Engineer: The target is an acylphosphatase from Bdellovibrionota: MLQMTLIIKGKVQRVGFRYSVVDFVHSEKLPIVGHVRNMPDGSVHVIAQGDIEALKELHRFCTKGPPRAEVREVEQDLIQINKAEFSDFVVLAD

Here is the starting nanobody, numbered sequentially along its chain: EVQLVESGGGLVQAGGSLRLSCVASGINVKNKFLAWYRQPPGNERDWVATIFINITEYADSVKGRFTVSRDNAKNTLYLQMNSLEPEDTATYYCWDDYNKIWGQGTLVTVSS

Analyst: All the structures and binding outcomes we discuss are computed, not measured.

Engineer: What happens with Phe33→Tyr/Ile53→Leu in the binder?

Analyst: Predicted binding is reduced. In CDR1, Tyr33 keeps the old ring's contacts with target Ile52 and Lys56 and adds a hydrogen bond to target Glu53. In CDR2, Leu53 touches target Gln76 and Leu78, as isoleucine does. These contacts don't explain the decline, and the starting design stays.

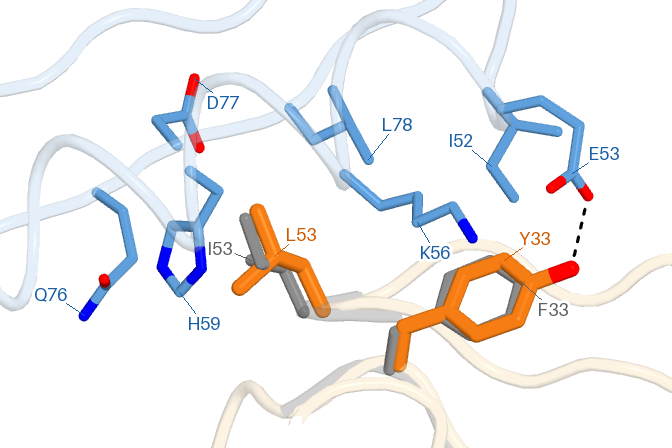
Binder swaps Phe33→Tyr/Ile53→Leu near target Ile52, Glu53, Lys56, Gln76 and Leu78, with old side chains gray, new ones orange and target residues blue. Dashes in these pictures mark polar contacts in a single prediction; the text goes by what most predictions agree on, which may be fewer bonds.

Engineer: How about Phe33→Gly/Tyr98→Phe?

Analyst: That variant is expected to be a much weaker binder, and it has no reliable placement on the target. Glycine removes the ring lying against target Ile52 and Lys56. In CDR3, phenylalanine lacks the hydroxyl of Tyr98, a residue that hydrogen-bonds to target His59. Either loss could be responsible.

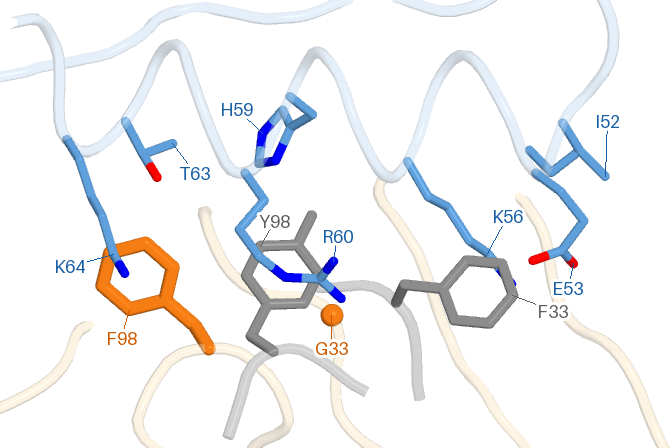
Binder swaps Phe33→Gly/Tyr98→Phe, with target Ile52, Lys56, His59 and Arg60.

Engineer: What does Asp97→Tyr do?

Analyst: It underperforms badly in silico. Asp97, in CDR3, forms a salt bridge with Lys56 on a target helix. Tyrosine gives up the negative charge and adds a bulky ring, which may be why no convincing complex emerges.

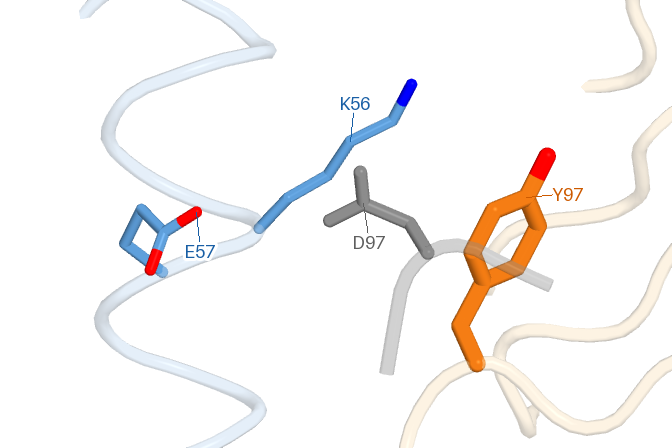
The binder's Asp97→Tyr swap beside target Lys56 and Glu57.

Engineer: And Asp97→Glu/Asn99→Asp?

Analyst: Predicted binding is improved, making this the best design so far, and both swaps carry forward. Glu97 keeps the salt bridge to target Lys56 and, unlike Asp97, avoids a close approach to the negatively charged target Glu57. The longer side chain may preserve the attraction while easing repulsion. Binder position 99 has no consistent contact before or after, though its contribution can't be separated.

CDR1 shifts too. Binder Lys30 gains a salt bridge to target Glu73 and a hydrogen bond from its own backbone to target Gln76, while binder Asn31 moves from target Gln76 to Thr63. Binder Phe33 and Glu57 lose their packing against target Ile52.

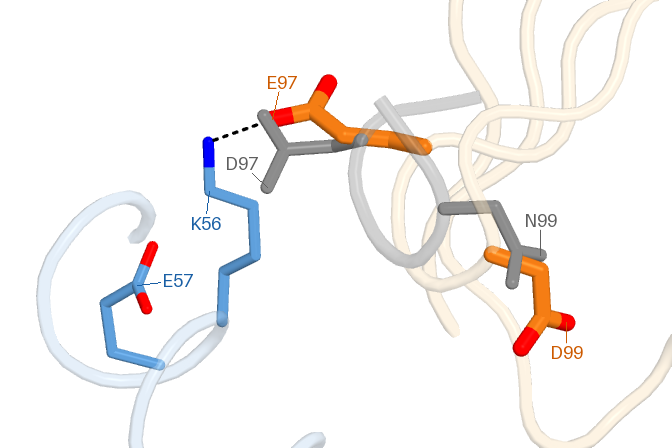
Binder swaps Asp97→Glu/Asn99→Asp, with target Lys56 and Glu57.

Engineer: On that background, what comes of Lys30→Gln?

Analyst: It is expected to be a weaker binder. Gln30 retains the backbone hydrogen bond to target Gln76, but a neutral amide cannot form the salt bridge to target Glu73. Binder Phe52 also loses contact with target Leu55. The positive charge seems useful here, and Lys30 stays.

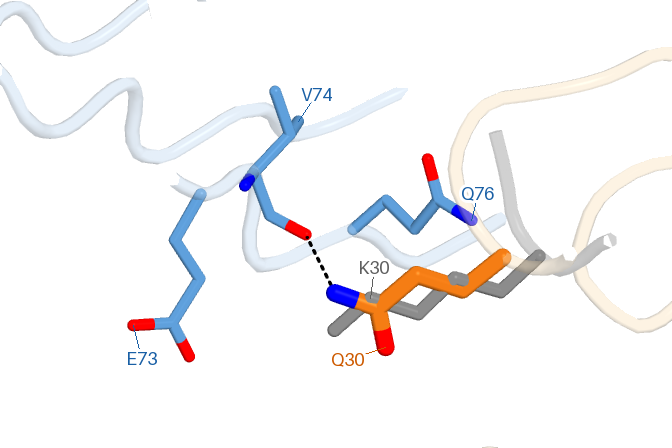
The binder's Lys30→Gln swap near target Glu73, Val74 and Gln76.

Engineer: How does Lys30→Leu/Ile53→Tyr fare?

Analyst: Predicted binding is sharply reduced, with no dependable bound structure. Leucine cannot pair with target Glu73 as lysine does. Meanwhile, Ile53 in the best design so far nestles among target Met4, His59, Gln76, Asp77 and Leu78, between helix and strands, where tyrosine may be too large. The two effects can't be told apart.

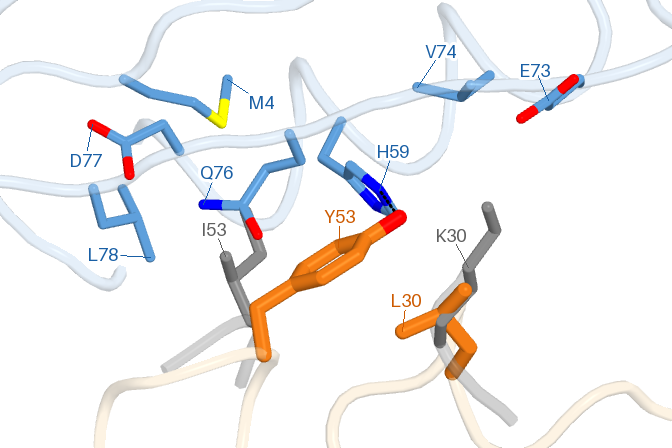
Binder swaps Lys30→Leu/Ile53→Tyr, with target Met4, His59, Glu73, Gln76 and Leu78.

Engineer: What about Ile53→Phe alone?

Analyst: It underperforms by a wide margin in silico. Isoleucine's contacts around target Met4 and Leu78 give way to an uncertain binding arrangement. Since phenylalanine is also hydrophobic, the likely problem is the size or shape of its rigid ring.

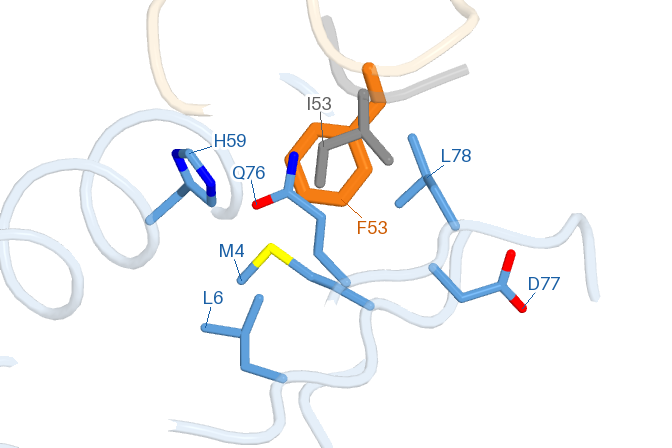
The binder's Ile53→Phe swap among target Met4, Leu6, His59, Gln76 and Leu78.

Engineer: What is the prediction for Phe52→Ile/Tyr98→Asp?

Analyst: A far weaker binder is expected, and its position on the target is unresolved. Binder Phe52 spans target Ile52, Leu55, Lys56, His59 and Leu78. Binder Tyr98 lies along target Lys56, His59 and Arg60, hydrogen-bonding with each through side chain or backbone. Both replacements are smaller and nonaromatic, so they probably cover this helix poorly.

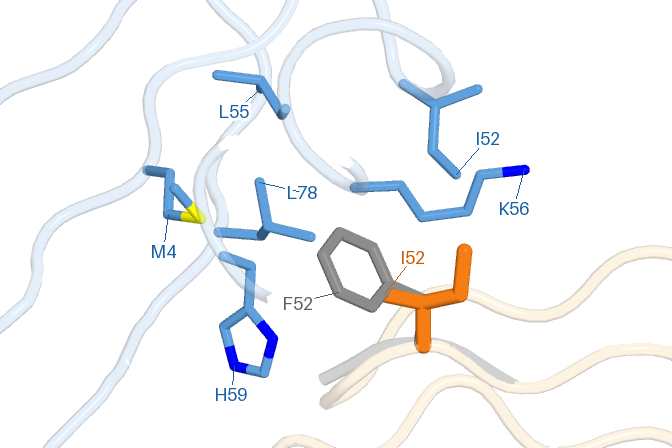
The binder's Phe52→Ile swap, overlaid on the earlier design's pose, with target Ile52, Leu55, Lys56, His59 and Leu78.

Engineer: And Ile53→Val?

Analyst: Predicted binding is greatly reduced, leaving no trustworthy picture of the new contacts. Valine keeps isoleucine's branching but is a carbon shorter. That suggests the binder needs isoleucine's reach to fill the space by target Met4, His59 and Leu78.

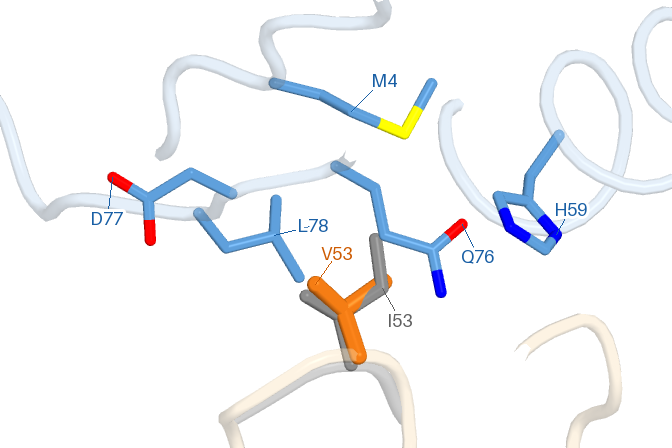
The binder's Ile53→Val swap beside target Met4, His59, Gln76 and Leu78.

Engineer: Where does Ile53→Pro land?

Analyst: Far below the best design so far in silico, with no settled binding mode. Proline has less reach toward target Met4 and Leu78, restricts the backbone and removes its amide hydrogen. It may therefore disturb both the packing and the shape of CDR2.

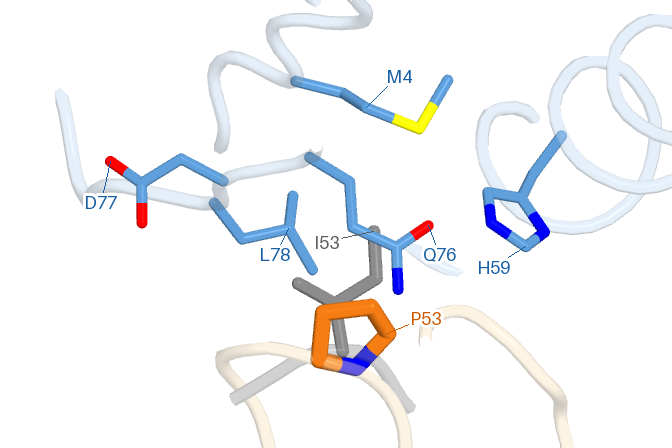
The binder's Ile53→Pro swap, placed on the earlier design's pose, with target Met4, His59, Gln76 and Leu78.

Engineer: What follows from Lys30→Tyr/Phe33→Tyr?

Analyst: This is expected to be a much weaker binder. Tyr30 keeps the backbone hydrogen bond to target Gln76 and rests against that residue, but the salt bridge to target Glu73 is gone. Tyr33 still touches target Lys56 and adds a hydrogen bond to it, while binder Glu97 loses its salt bridge to that same lysine. Binder Asn31 also moves from target Thr63 to Val74, and binder Phe52 leaves target Leu55. The new contacts apparently don't repay the lost charge pairs.

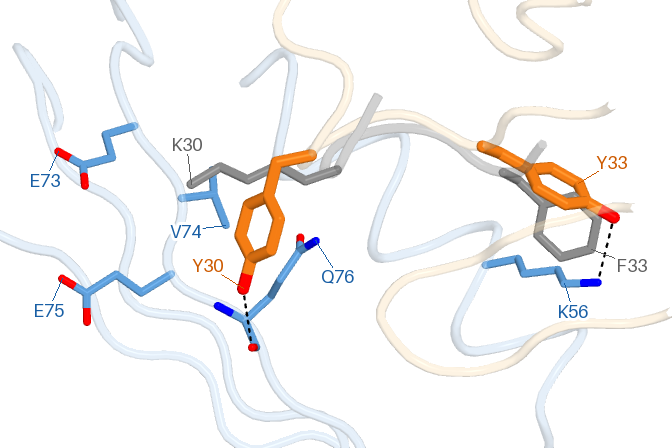
Binder swaps Lys30→Tyr/Phe33→Tyr, with target Lys56, Glu73, Val74 and Gln76.

Engineer: How about Phe52→Glu/Ile53→Asn?

Analyst: Predicted binding drops steeply, and the complex can't be modelled with confidence. The original pair covers a largely nonpolar patch that includes target Met4, Ile52, Leu55 and Leu78. Burying an acid and an amide there would probably strip them of water without offering suitable partners.

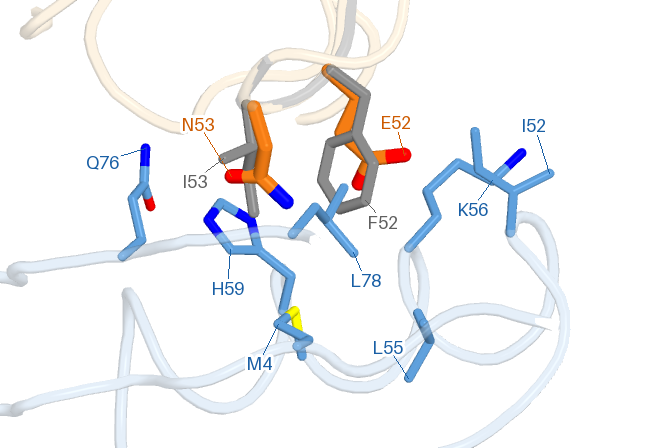
Binder swaps Phe52→Glu/Ile53→Asn, superimposed on the earlier design's pose, with target Met4, Ile52, Leu55 and Leu78.

Engineer: What about Glu57→Leu/Tyr98→Pro in the binder?

Analyst: The variant underperforms heavily in silico and finds no clear seat on the target. Binder Glu57 only grazes target Ile52, whereas Tyr98 packs and hydrogen-bonds along target Lys56, His59 and Arg60. Proline has neither tyrosine's aromatic ring nor its hydroxyl, so it is the likelier cause, though this pair doesn't isolate it.

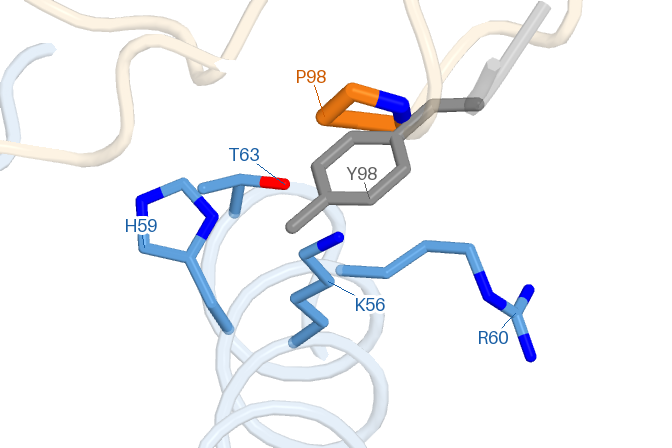
The binder's Tyr98→Pro swap near target Lys56, His59, Arg60 and Thr63.

Engineer: What does Ile55→Trp do?

Analyst: It is expected to be a stronger binder, so Trp55 joins the best design so far. At this CDR2 position, isoleucine touches target Leu78, while tryptophan rests against target Ile52. The broad indole ring may cover the nonpolar surface better, although a change of partner alone doesn't establish that.

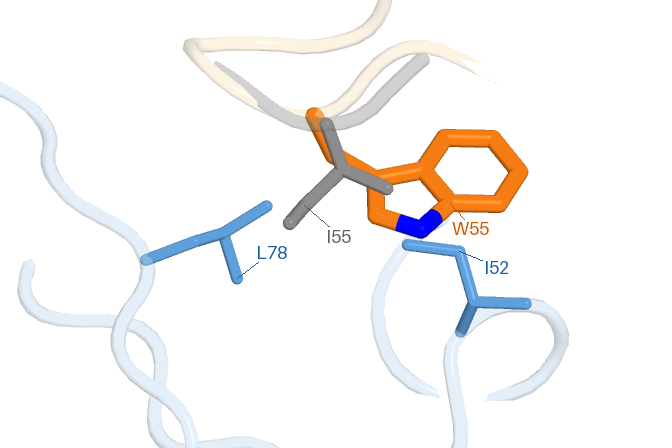
The binder's Ile55→Trp swap beside target Ile52 and Leu78.

Engineer: And Asn31→Leu/Glu57→Leu in the binder?

Analyst: It outperforms the best design so far in silico, and both swaps are kept. Asn31 touches target Thr63, and Leu31 reaches target Val74 as well. A nonpolar side chain plausibly suits the methyl groups of those residues. Binder position 57 makes no lasting contact as either glutamate or leucine, so the visible gain is at 31, but either swap could contribute.

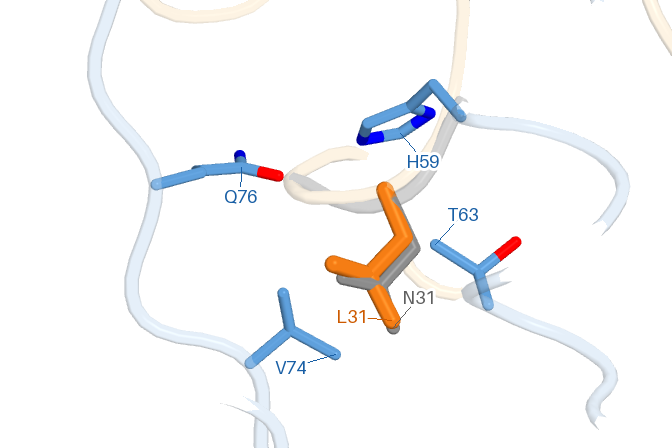
The binder's Asn31→Leu swap among target His59, Thr63, Val74 and Gln76.

Engineer: How does Asn54→Arg/Trp55→Glu compare?

Analyst: Predicted binding is much reduced, and the new contacts can't be assigned reliably. Binder Asn54 hydrogen-bonds to target Asp77 and the backbone of target Leu78, while Trp55 by now covers target Leu2, Ile52 and Leu78. Arginine may be too long to reproduce those bonds, despite the nearby acid, and glutamate brings charge to a hydrophobic surface.

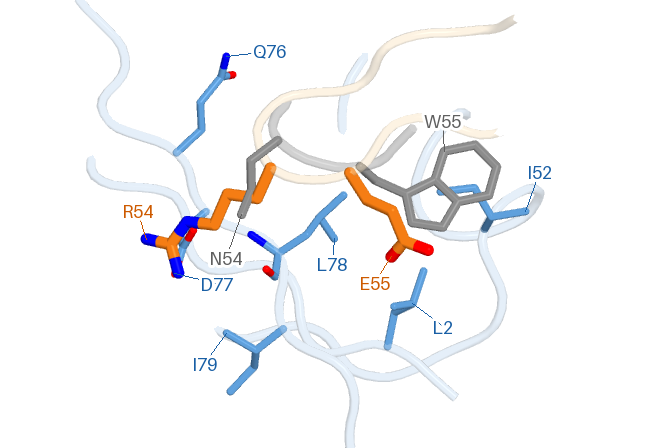
Binder swaps Asn54→Arg/Trp55→Glu, overlaid on the earlier design's pose, with target Leu2, Ile52, Asp77 and Leu78.

Engineer: What does Ile53→Phe do on the present background?

Analyst: It underperforms in silico, so Ile53 stays. This time the ring has a defined position, keeping isoleucine's partners and reaching target Leu6, and binder Lys30 gains packing against target Gln76. However, binder Asn54 loses its hydrogen bonds to target Asp77 and Leu78. Making room for the ring seems to cost its neighbor more than the added packing returns.

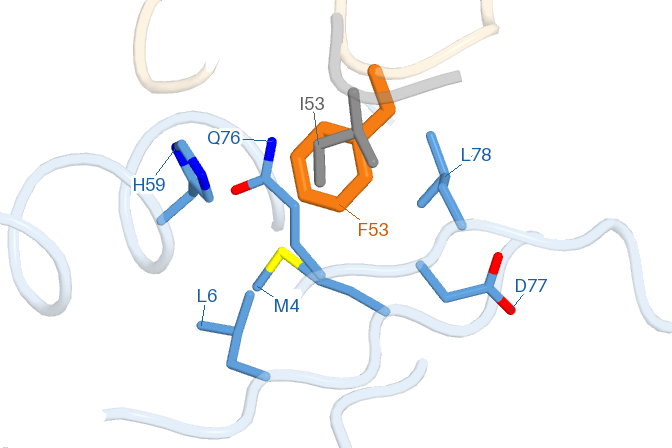
The binder's Ile53→Phe swap, with target Met4, Leu6, His59, Asp77 and Leu78.

Engineer: What happens with Phe33→Trp/Phe52→Ser?

Analyst: A much weaker binder is expected, with no well-defined complex. Serine is too small and polar to reproduce Phe52's coverage of target Ile52, Lys56, His59 and Leu78. Tryptophan might also crowd target Lys56, where Phe33 sits, so the cause could lie with either or both.

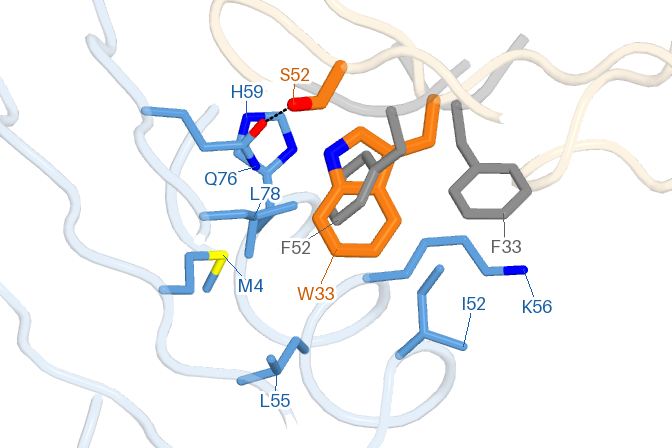
Binder swaps Phe33→Trp/Phe52→Ser near target Ile52, Lys56, His59 and Leu78.

Engineer: And Leu31→Arg/Phe52→Val?

Analyst: Predicted binding is severely reduced, and the binder's placement is uncertain. Arginine puts a long, charged side chain where Leu31 meets target Thr63 and Val74. Valine stays hydrophobic but probably cannot span from target Ile52 to His59 as Phe52 does. Neither swap is kept.

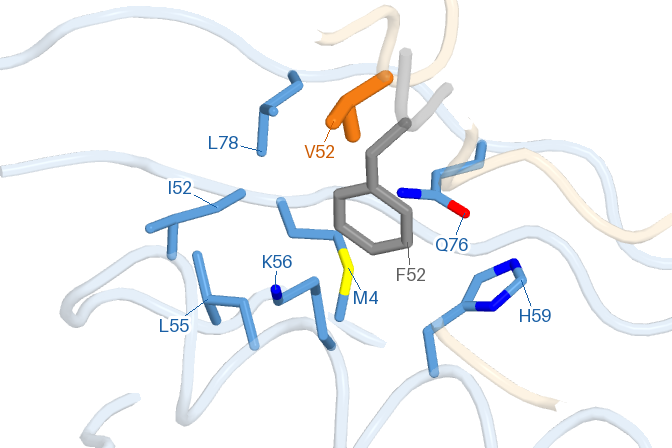
The binder's Phe52→Val swap among target Ile52, Lys56, His59 and Leu78.

Engineer: Which design is best overall?

Analyst: The one carrying Asn31→Leu/Ile55→Trp/Glu57→Leu/Asp97→Glu/Asn99→Asp. It is expected to be a far stronger binder than the starting nanobody, and its interface is modelled with confidence.

Its sequence is: EVQLVESGGGLVQAGGSLRLSCVASGINVKLKFLAWYRQPPGNERDWVATIFINWTLYADSVKGRFTVSRDNAKNTLYLQMNSLEPEDTATYYCWDEYDKIWGQGTLVTVSS

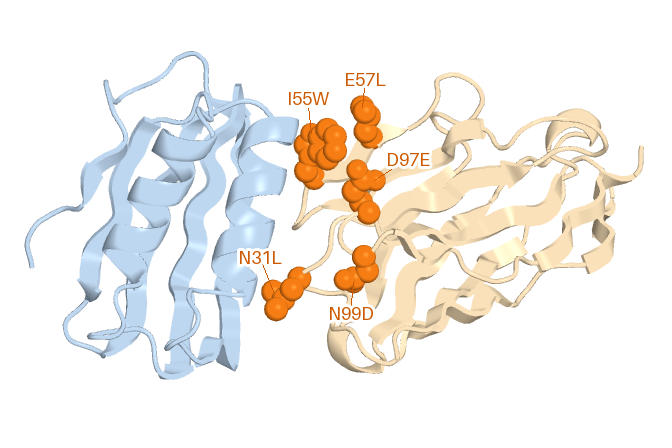
The whole final complex, with the target pale blue, the binder pale orange and side chains that differ from the start as orange spheres.

Engineer: So what does this target want from a binder?

Analyst: The predictions favor a hydrophobic CDR2 fitted between the target's helix and strands. Binder Phe52 supplies a ring against target Ile52, Lys56, His59 and Leu78, and binder Trp55 adds a larger one over target Leu2, Ile52 and Leu78. Binder Ile53, beside target Met4, has the clearest shape requirement, since valine, proline and phenylalanine each reduce predicted binding on their own. Next to it, the short amide of Asn54 hydrogen-bonds to the target strand at Asp77 and Leu78.

Around that core, they favor an acid at binder position 97 to pair with target Lys56, with glutamate keeping clear of target Glu57. Binder Phe33 and Tyr98 lay aromatic rings along the helix, and Leu31 offers a nonpolar side chain to target Thr63 and Val74. Lysine is preferred at binder position 30, although in the final model it hydrogen-bonds to the backbone of target Val74 and to Gln76, without the earlier Glu73 salt bridge.

They argue against resizing binder Ile53, shrinking Phe52, putting charge on the hydrophobic patch, replacing Tyr98, or adding bulk at the expense of salt bridges and hydrogen bonds. The preferences at binder positions 31, 33, 52, 54 and 98 are less certain, because those residues change only alongside another swap.